# A minibinder against the Allobacillus DUF4258 domain-containing protein

The binder covers a surface of the Allobacillus DUF4258 domain-containing protein centred on a helix that mixes nonpolar and acidic side chains. Beside it lie the end of another helix, short strands, and a loop bearing a phenylalanine. The binder itself has 71 residues and four helices.

Target sequence: MIDMQEYWEDEMQGLRETVRLNENITFSNHAAKDRMVERNITLEDLGMAMLTGAIYEGYNIGEYPHKFNKDPFRTVVGRDFNGELISIGVALKGKRSFEVTTIYKGVTDRLKYFFK

Starting binder: SLEEAIEYFIKVMIKRGLSKEEAEDVAKFIIRFVKKDKEKYIKELEEELKNPKFSEEQRRIAKKLLKVLKQ

Modelled complex:
Amino acid sequence: MIDMQEYWEDEMQGLRETVRLNENITFSNHAAKDRMVERNITLEDLGMAMLTGAIYEGYNIGEYPHKFNKDPFRTVVGRDFNGELISIGVALKGKRSFEVTTIYKGVTDRLKYFFK
Amino acid sequence: SLEEAIEYFIKVMIKRGLSKEEAEDVAKFIIRFVKKDKEKYIKELEEELKNPKFSEEQRRIAKKLLKVLKQ
């Protein structure tokens, strides 16, 4: 299997830089933030996953969800404070700008092949 | 002090397998977010203390940060 991390590494470095600068990071709606509370996901979990994780999935404009997204979408998978997998859906808003649209513990079934 | 709380956080992160550089990056992210919206972060830390699903180390860090942020 080809290492999926290599296909989006330039974009992933851009996401890491955005996190380090903490300038243009937004949450798409209160549901994304409320989901963090419901799922016991902290800001440190988010920071760790974004800084140490990689992009495993991507959709172009108009492909996700239900073909209504206006920005490229990427799924970052990293590890939380306790070393467990966490998935972060982001919309790429610009070179150093992204919006968190979803966040949850674990990975979807289609990505489980890359993790044990 | 905030510096002492951050130093403890970095030590915990290194113990969990992050490089020093990675731990410092996570700490900077938290500090900058705290500066943007201190009250929101305080509420999140208070929820960490109430929730037994968070590890003892996470709760200890939260206590240290809350002590500094509420002064």
């Amino acid at each position: 299997m080809i290492d999926m991390q290599e296909y989006w590494e330039d974009e992933m470095q851009g996401l890491r830089e955005t996190v380090r600068l903490n300038e243009n990071i937004t949450f798409s709606n209160h549901a994304a933030k409320d989901r963090m509370v419901e799922r016991n996901i902290t800001l440190e979990d988010l920071g760790m996953a974004m800084l140490t994780g990689a992009i495993y999935e991507g959709y172009n404009i108009g492909e996700y969800p239900h073909k209504f997204n206006k920005d490229p979408f990427r799924t970052v998978v990293g590890r939380d404070f306790n070393g467990e997998l966490i998935s972060i859906g982001v919309a790429l808003k610009g070179k150093r700008s992204f919006e968190v649209t979803t966040i949850y513990k674990g990975v979807t079934d289609r990505l489980k092949y890359f993790f044990k | 002090s905030l510096e002492e709380a951050i130093e403890y956080f970095i030590k915990v992160m290194i113990k969990r397998g992050l490089s020093k550089e990675e731990a410092e990056d996570v700490a900077k992210f938290i500090i900058r977010f705290v500066k943007k919206d201190k009250e929101k972060y305080i509420k999140e830390l208070e929820e960490e203390l109430k929730n037994p699903k968070f590890s003892e180390e996470q709760r200890r860090i939260a206590k240290k940060l809350l002590k500094v942020l509420k002064q």

All structures and outcomes here are computational predictions, judged at the interface rather than measured. Each design is built from, and compared with, the current lead, which is at first the starting binder. Substitutions always refer to the binder.

## Helix 2 and the far edge of the site

K36→S + Q58→I underperforms in silico. Binder K36, on helix 2, hydrogen-bonds to the backbone of target N22, while binder Q58, on helix 4, rests against target F81 and hydrogen-bonds to N82. The variant cannot be placed reliably on the target. Serine may be too short to replace lysine, and isoleucine's side chain cannot form hydrogen bonds.

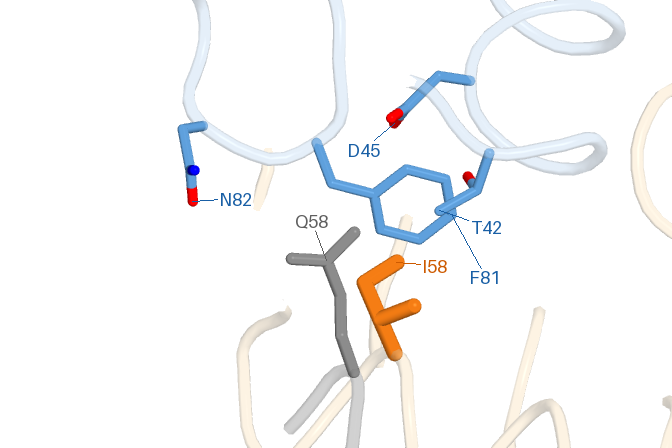
Q58→I near target T42, D45, F81 and N82, with the old side chain gray, the new one orange and target residues blue. Only one of the repeated predictions is pictured each time, with dashes for its possible hydrogen bonds; the text follows the consensus of the predictions, so the two can differ.

With F29→R + R32→E, the modelled interface deteriorates. On helix 2, F29 lies against target V19, N22 and G47, and R32 hydrogen-bonds to the backbone of target R20 and L21. No dependable pose emerges. Likely costs are a charge in a largely nonpolar site and an acid facing backbone carbonyls.

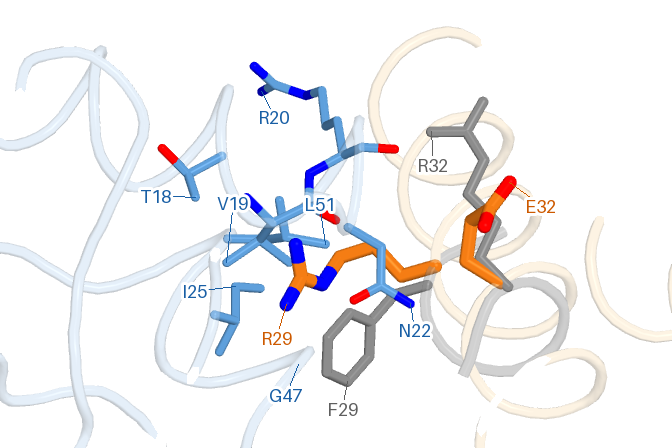
F29→R + R32→E laid onto the earlier pose, near target V19, R20, N22 and G47.

E47→K + F54→L performs about the same as the current lead. Binder position 47, on helix 3, has no steady target contact with either charge. In the following loop, leucine gives up the contacts F54 made with target N40 and T42, while binder N51 settles against N40. The ring appears dispensable.

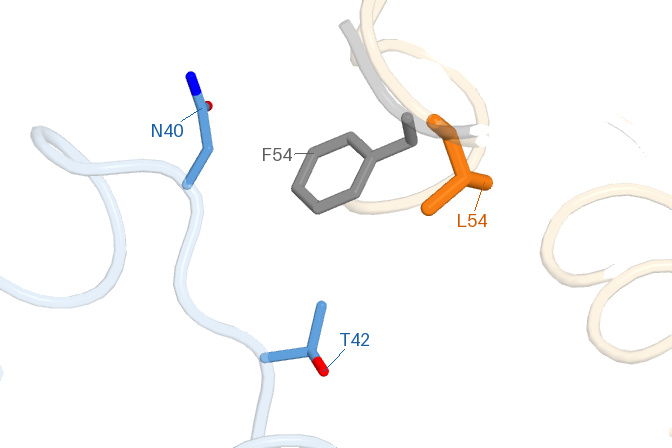
F54→L beside target N40 and T42.

F29→Y + I30→Y underperforms in silico. The first substitution adds a hydroxyl to the ring facing target V19 and G47, and the second enlarges the side chain against target E44. Crowding under helix 2 is plausible, though the pose is too uncertain to confirm it.

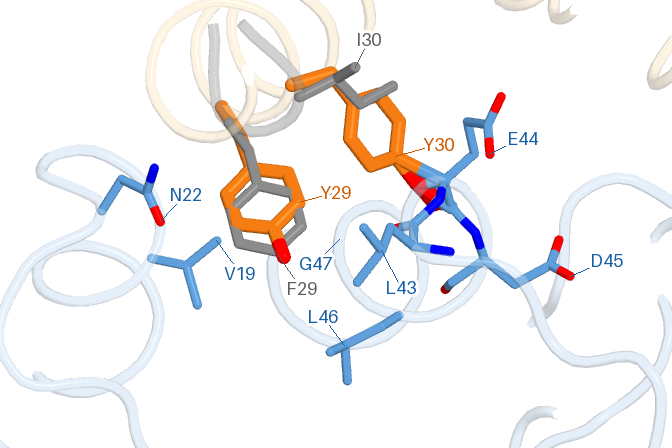
F29→Y + I30→Y near target V19, N22, E44 and G47.

## Helix 1, its loop and the flanks of helix 2

The modelled interface improves with L18→Y + R32→K + F54→L, which becomes the current lead. In the loop after helix 1, Y18 keeps leucine's contact with target M48 and extends to T52. Binder K32 stays against target L21 and N22 without arginine's backbone hydrogen bonds, and L54 only grazes target T42. Tyrosine's wider coverage is a plausible source of the gain, but it is not tested alone.

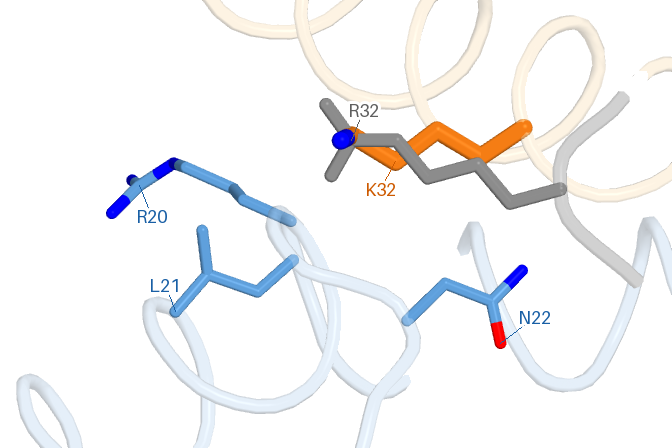
R32→K beside target R20, L21 and N22.

R16→Q + E48→M underperforms by a wide margin. Binder R16, on helix 1, lies against target F81 and hydrogen-bonds to its backbone, while E48, on helix 3, touches target T42. The variant finds no convincing placement. Glutamine may lack the reach or charge that suits the F81 loop, though methionine could also be responsible.

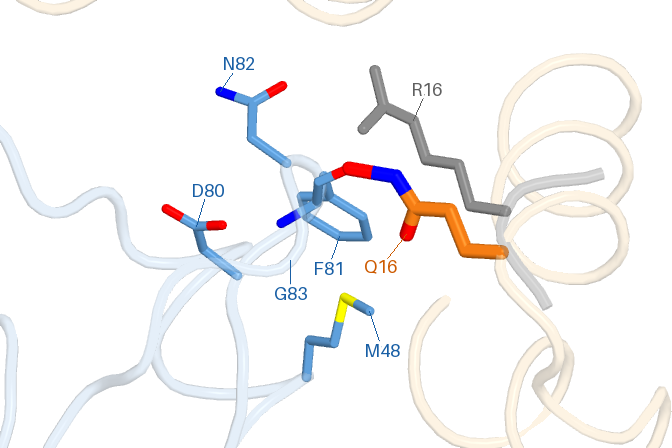
R16→Q near target M48, D80, F81 and N82.

I14→M + K36→E makes the modelled interface deteriorate. Binder position 14 has no steady target contact before or after. Lysine 36 hydrogen-bonds to target N22, including its backbone, whereas glutamate makes no lasting contact. Binder K32 picks up a bond to that backbone, but binder E44 loses a salt bridge to target K33. As with serine earlier, losing a long hydrogen-bond donor at 36 may be the cost.

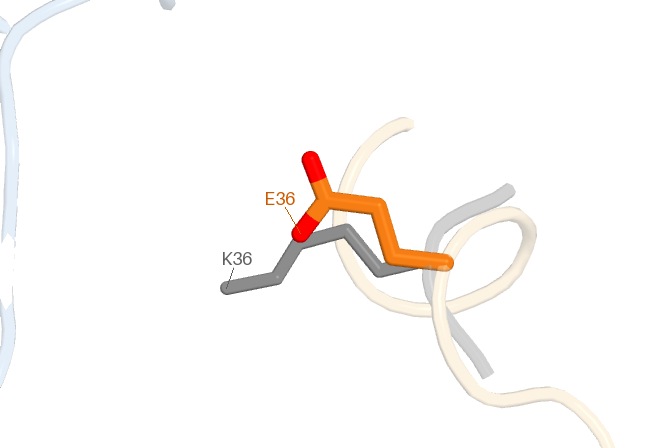
K36→E with the old binder laid onto the new pose and no target residue close enough to draw.

R16→K + D25→I outperforms the current lead in silico by a wide margin and replaces it. Binder K16 preserves both the contact and the backbone hydrogen bond with target F81. On helix 2, isoleucine gives up aspartate's salt bridge to target R20, but still touches R20 and L51 and adds V19. This suggests that covering these two nonpolar residues and arginine's hydrocarbon stem is worth more than pairing charges, although K16 may contribute too.

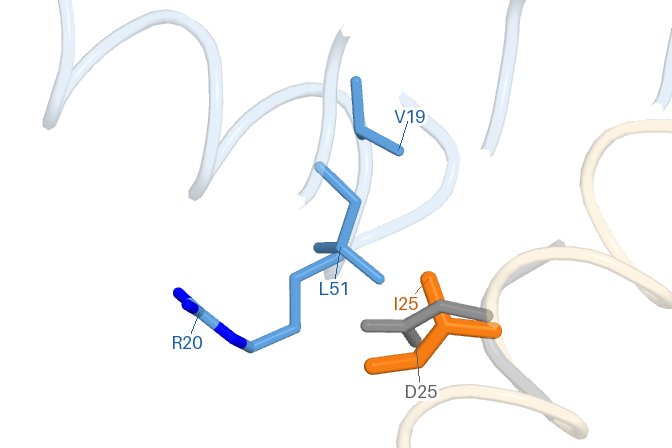
D25→I beside target V19, R20 and L51, with the old binder laid onto the new pose.

M13→A + E44→N improves the modelled interface and is carried forward as the current lead. On helix 1, methionine touched target M48, whereas alanine touches F81. Binder F9 now reaches M48, K16 hydrogen-bonds to target N82, and Y18 bonds to the backbone of target D80. The smaller residue may let its neighbours settle closer. On helix 3, asparagine keeps glutamate's contact with target V37 while removing a charge, and its share of the gain is unknown.

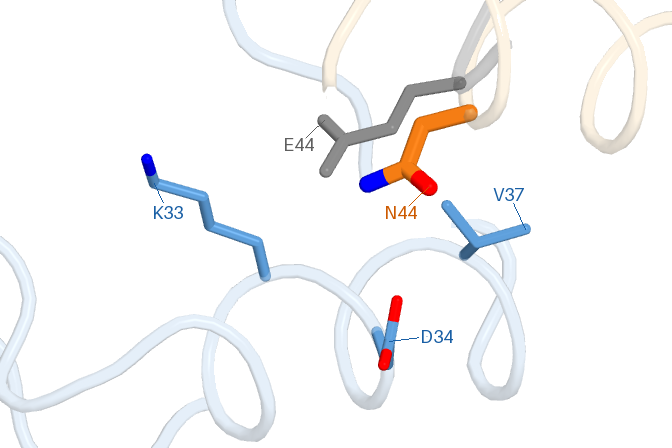
E44→N near target K33, D34 and V37.

## Around target M48, F81 and the central helix

Under Y18→Q + D37→L + Q58→H, the modelled interface deteriorates sharply. In the current lead, Y18 spans target M48 and F81 and bonds to D80, while binder D37 forms a salt bridge with target K33. Binder Q58 hydrogen-bonds to target T42, E44, D45 and N82. The variant has no trustworthy pose. Leucine cannot pair with a charge, and the other replacements may fit their partners poorly.

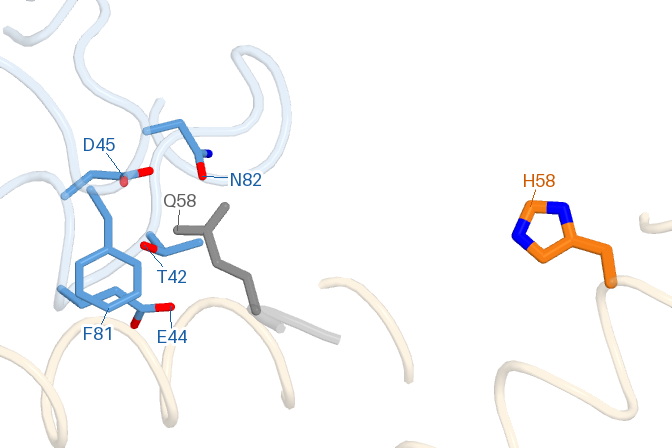
Q58→H laid onto the earlier pose, among target T42, E44, D45, F81 and N82.

Y18→M + Q58→M + I61→M also underperforms heavily, and its position on the target is unresolved. Methionine offers neither tyrosine's ring and hydroxyl nor glutamine's amide, so it probably cannot sustain their polar contacts. At binder position 61, a flexible chain replaces the branched one lying against target E44 and F81.

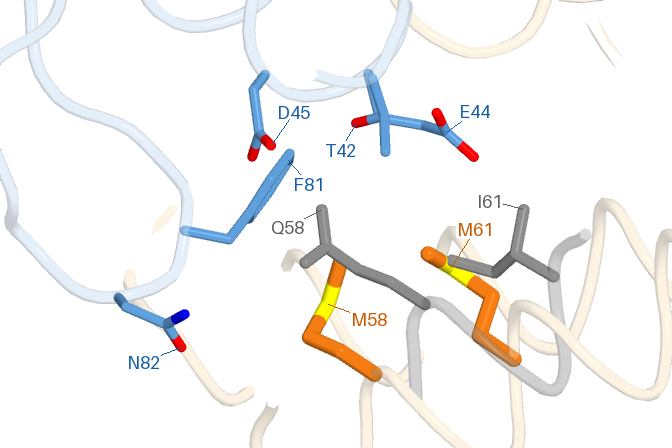
Q58→M + I61→M near target T42, E44, D45, F81 and N82.

F9→Y + A23→F + F29→L brings a large deterioration in the modelled interface. Binder F9 sits against target E44, M48 and F81, and A23 just brushes M48. Binder F29 now occupies a site formed by target I25, L46, G47 and M50. Without a reliable pose the cause is unclear, but leucine may underfill that site, or the new ring at 23 may crowd M48.

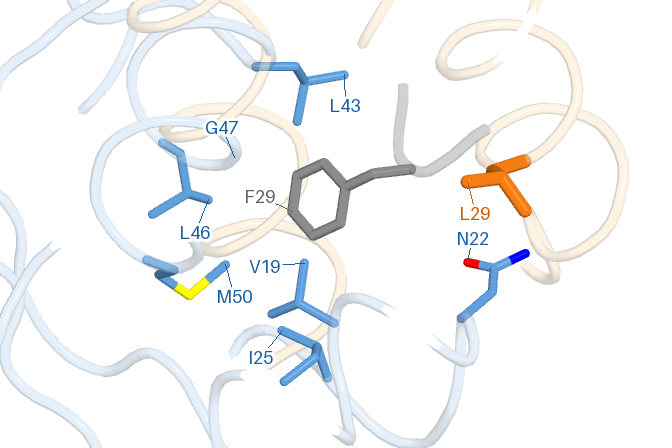
F29→L laid onto the earlier pose, near target I25, L46, G47 and M50.

F9→Y + D37→N strongly underperforms in silico. Tyrosine keeps target E44 and F81 but loses M48, and neutral asparagine loses the salt bridge to target K33. Binder Y18 also lets go of target D80 and F81, and K16 loses its bond to N82. The added hydroxyl may unsettle the cluster around F81, though the missing charge could matter as well.

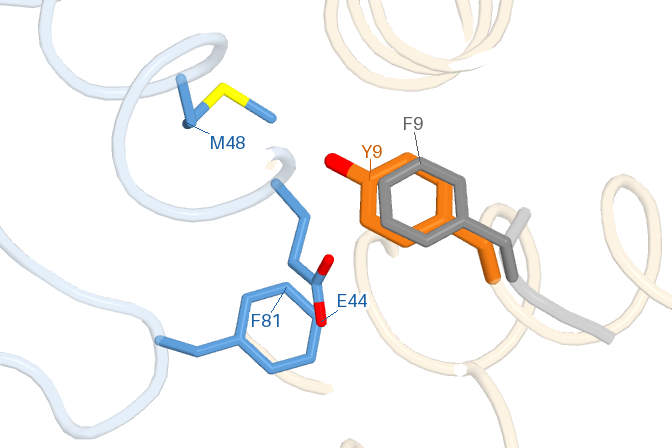
F9→Y beside target E44, M48 and F81.

The modelled interface deteriorates greatly with Y18→I + E22→S, and no clear binding pose remains. Isoleucine, like glutamine and methionine before it, probably cannot both cover target M48 and F81 and bond to D80. Serine shortens the binder side chain that rests on target L51.

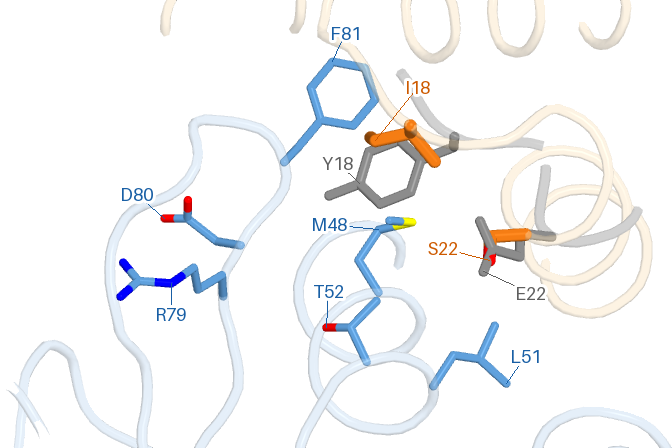
Y18→I + E22→S near target M48, L51, T52, D80 and F81.

## The rim and the target's strands

K28→Y + E57→D leaves the modelled interface essentially unchanged, and the current lead stays. Binder K28 skims target N22, and Y28 makes a backbone hydrogen bond with it. Neither acid at binder position 57 holds a target contact. The new bond may be offset by binder F29 losing target M50 and I61 losing target E44.

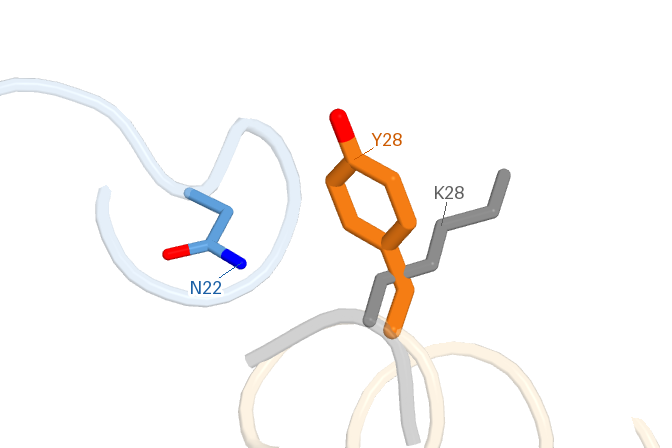
K28→Y beside target N22.

E22→Y + Y41→I + E48→L underperforms severely in silico. In the current lead, these binder residues touch target L51, L43 and V37, respectively. The variant cannot be positioned with confidence, and the old contacts do not explain why, since all three replacements could in principle suit nonpolar partners.

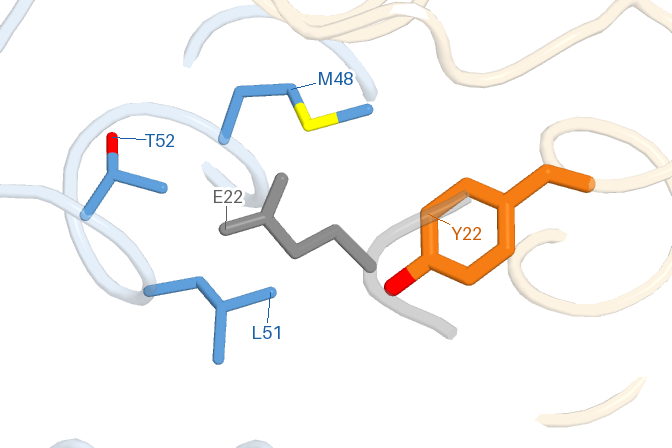
E22→Y laid onto the earlier pose, near target M48, L51 and T52.

With A13→Q + F29→Y + S55→D, the modelled interface deteriorates steeply and the pose is uncertain. Glutamine restores bulk beside target F81, tyrosine again brings a hydroxyl to the nonpolar site by target G47, and aspartate adds charge where serine grazes target N82. Every design replacing F29 has underperformed, although always with other substitutions present.

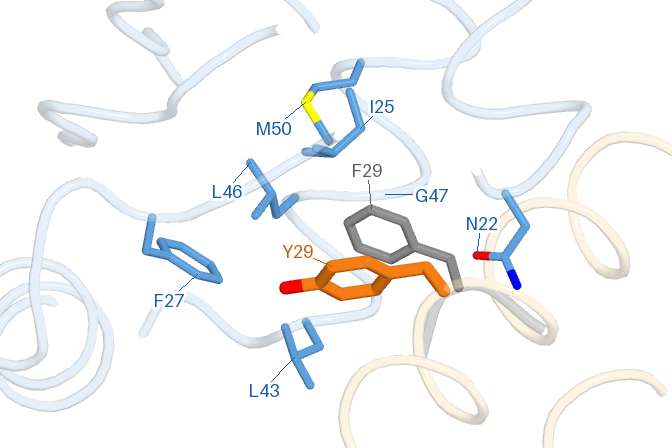
F29→Y laid onto the earlier pose, near target I25, F27, L46, G47 and M50.

V12→A + F33→Q performs on a par with the current lead and is not kept. Alanine retains only a glancing contact with target F81. Binder F33 lies against target I25, F27 and L43; glutamine keeps L43 and hydrogen-bonds to the backbone of target I25. That bond, and a new one from binder N44 to the backbone of target K33, may compensate for the lost nonpolar contact.

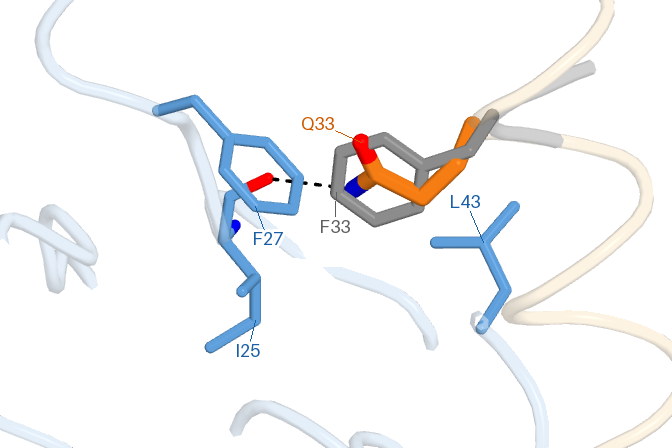
F33→Q beside target I25, F27 and L43.

## What the target wants from a binder

The best design overall carries M13→A + R16→K + L18→Y + D25→I + R32→K + E44→N + F54→L. It far outperforms the starting binder in silico, and its interface is predicted with confidence.

Final binder: SLEEAIEYFIKVAIKKGYSKEEAEIVAKFIIKFVKKDKEKYIKNLEEELKNPKLSEEQRRIAKKLLKVLKQ

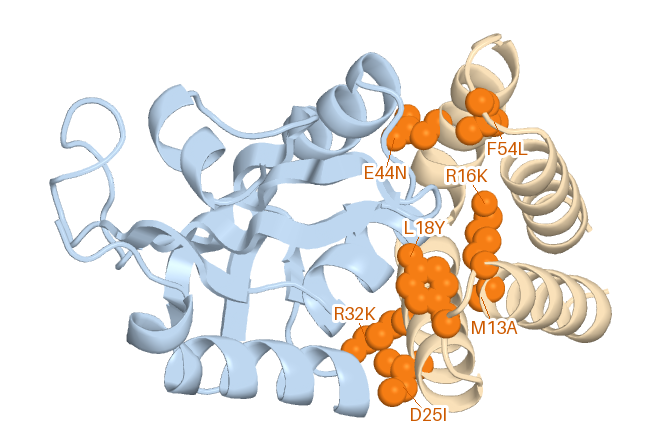
The final complex, with the target pale blue, the binder pale orange and side chains that differ from the start as orange spheres.

Because substitutions come in groups, preferences at single positions are inferences. Along the target's central helix, the predictions favor nonpolar cover: binder F29 over target L46, G47 and M50, and binder I25 against target V19, R20 and L51. Around target M48 and F81, they favor phenylalanine at binder position 9, a small residue at 13, lysine at 16 and tyrosine at 18.

For polar contacts, the predictions favor binder Q58 among target T42, E44, D45 and N82, binder D37 opposite target K33, and lysines at 32 and 36 on the side facing target N22. Binder positions 12, 28, 33, 47, 54 and 57 appear more tolerant. The predictions argue against adding a hydroxyl to F9 or F29, replacing Y18 or Q58, neutralizing D37, or placing acids at 32 or 36.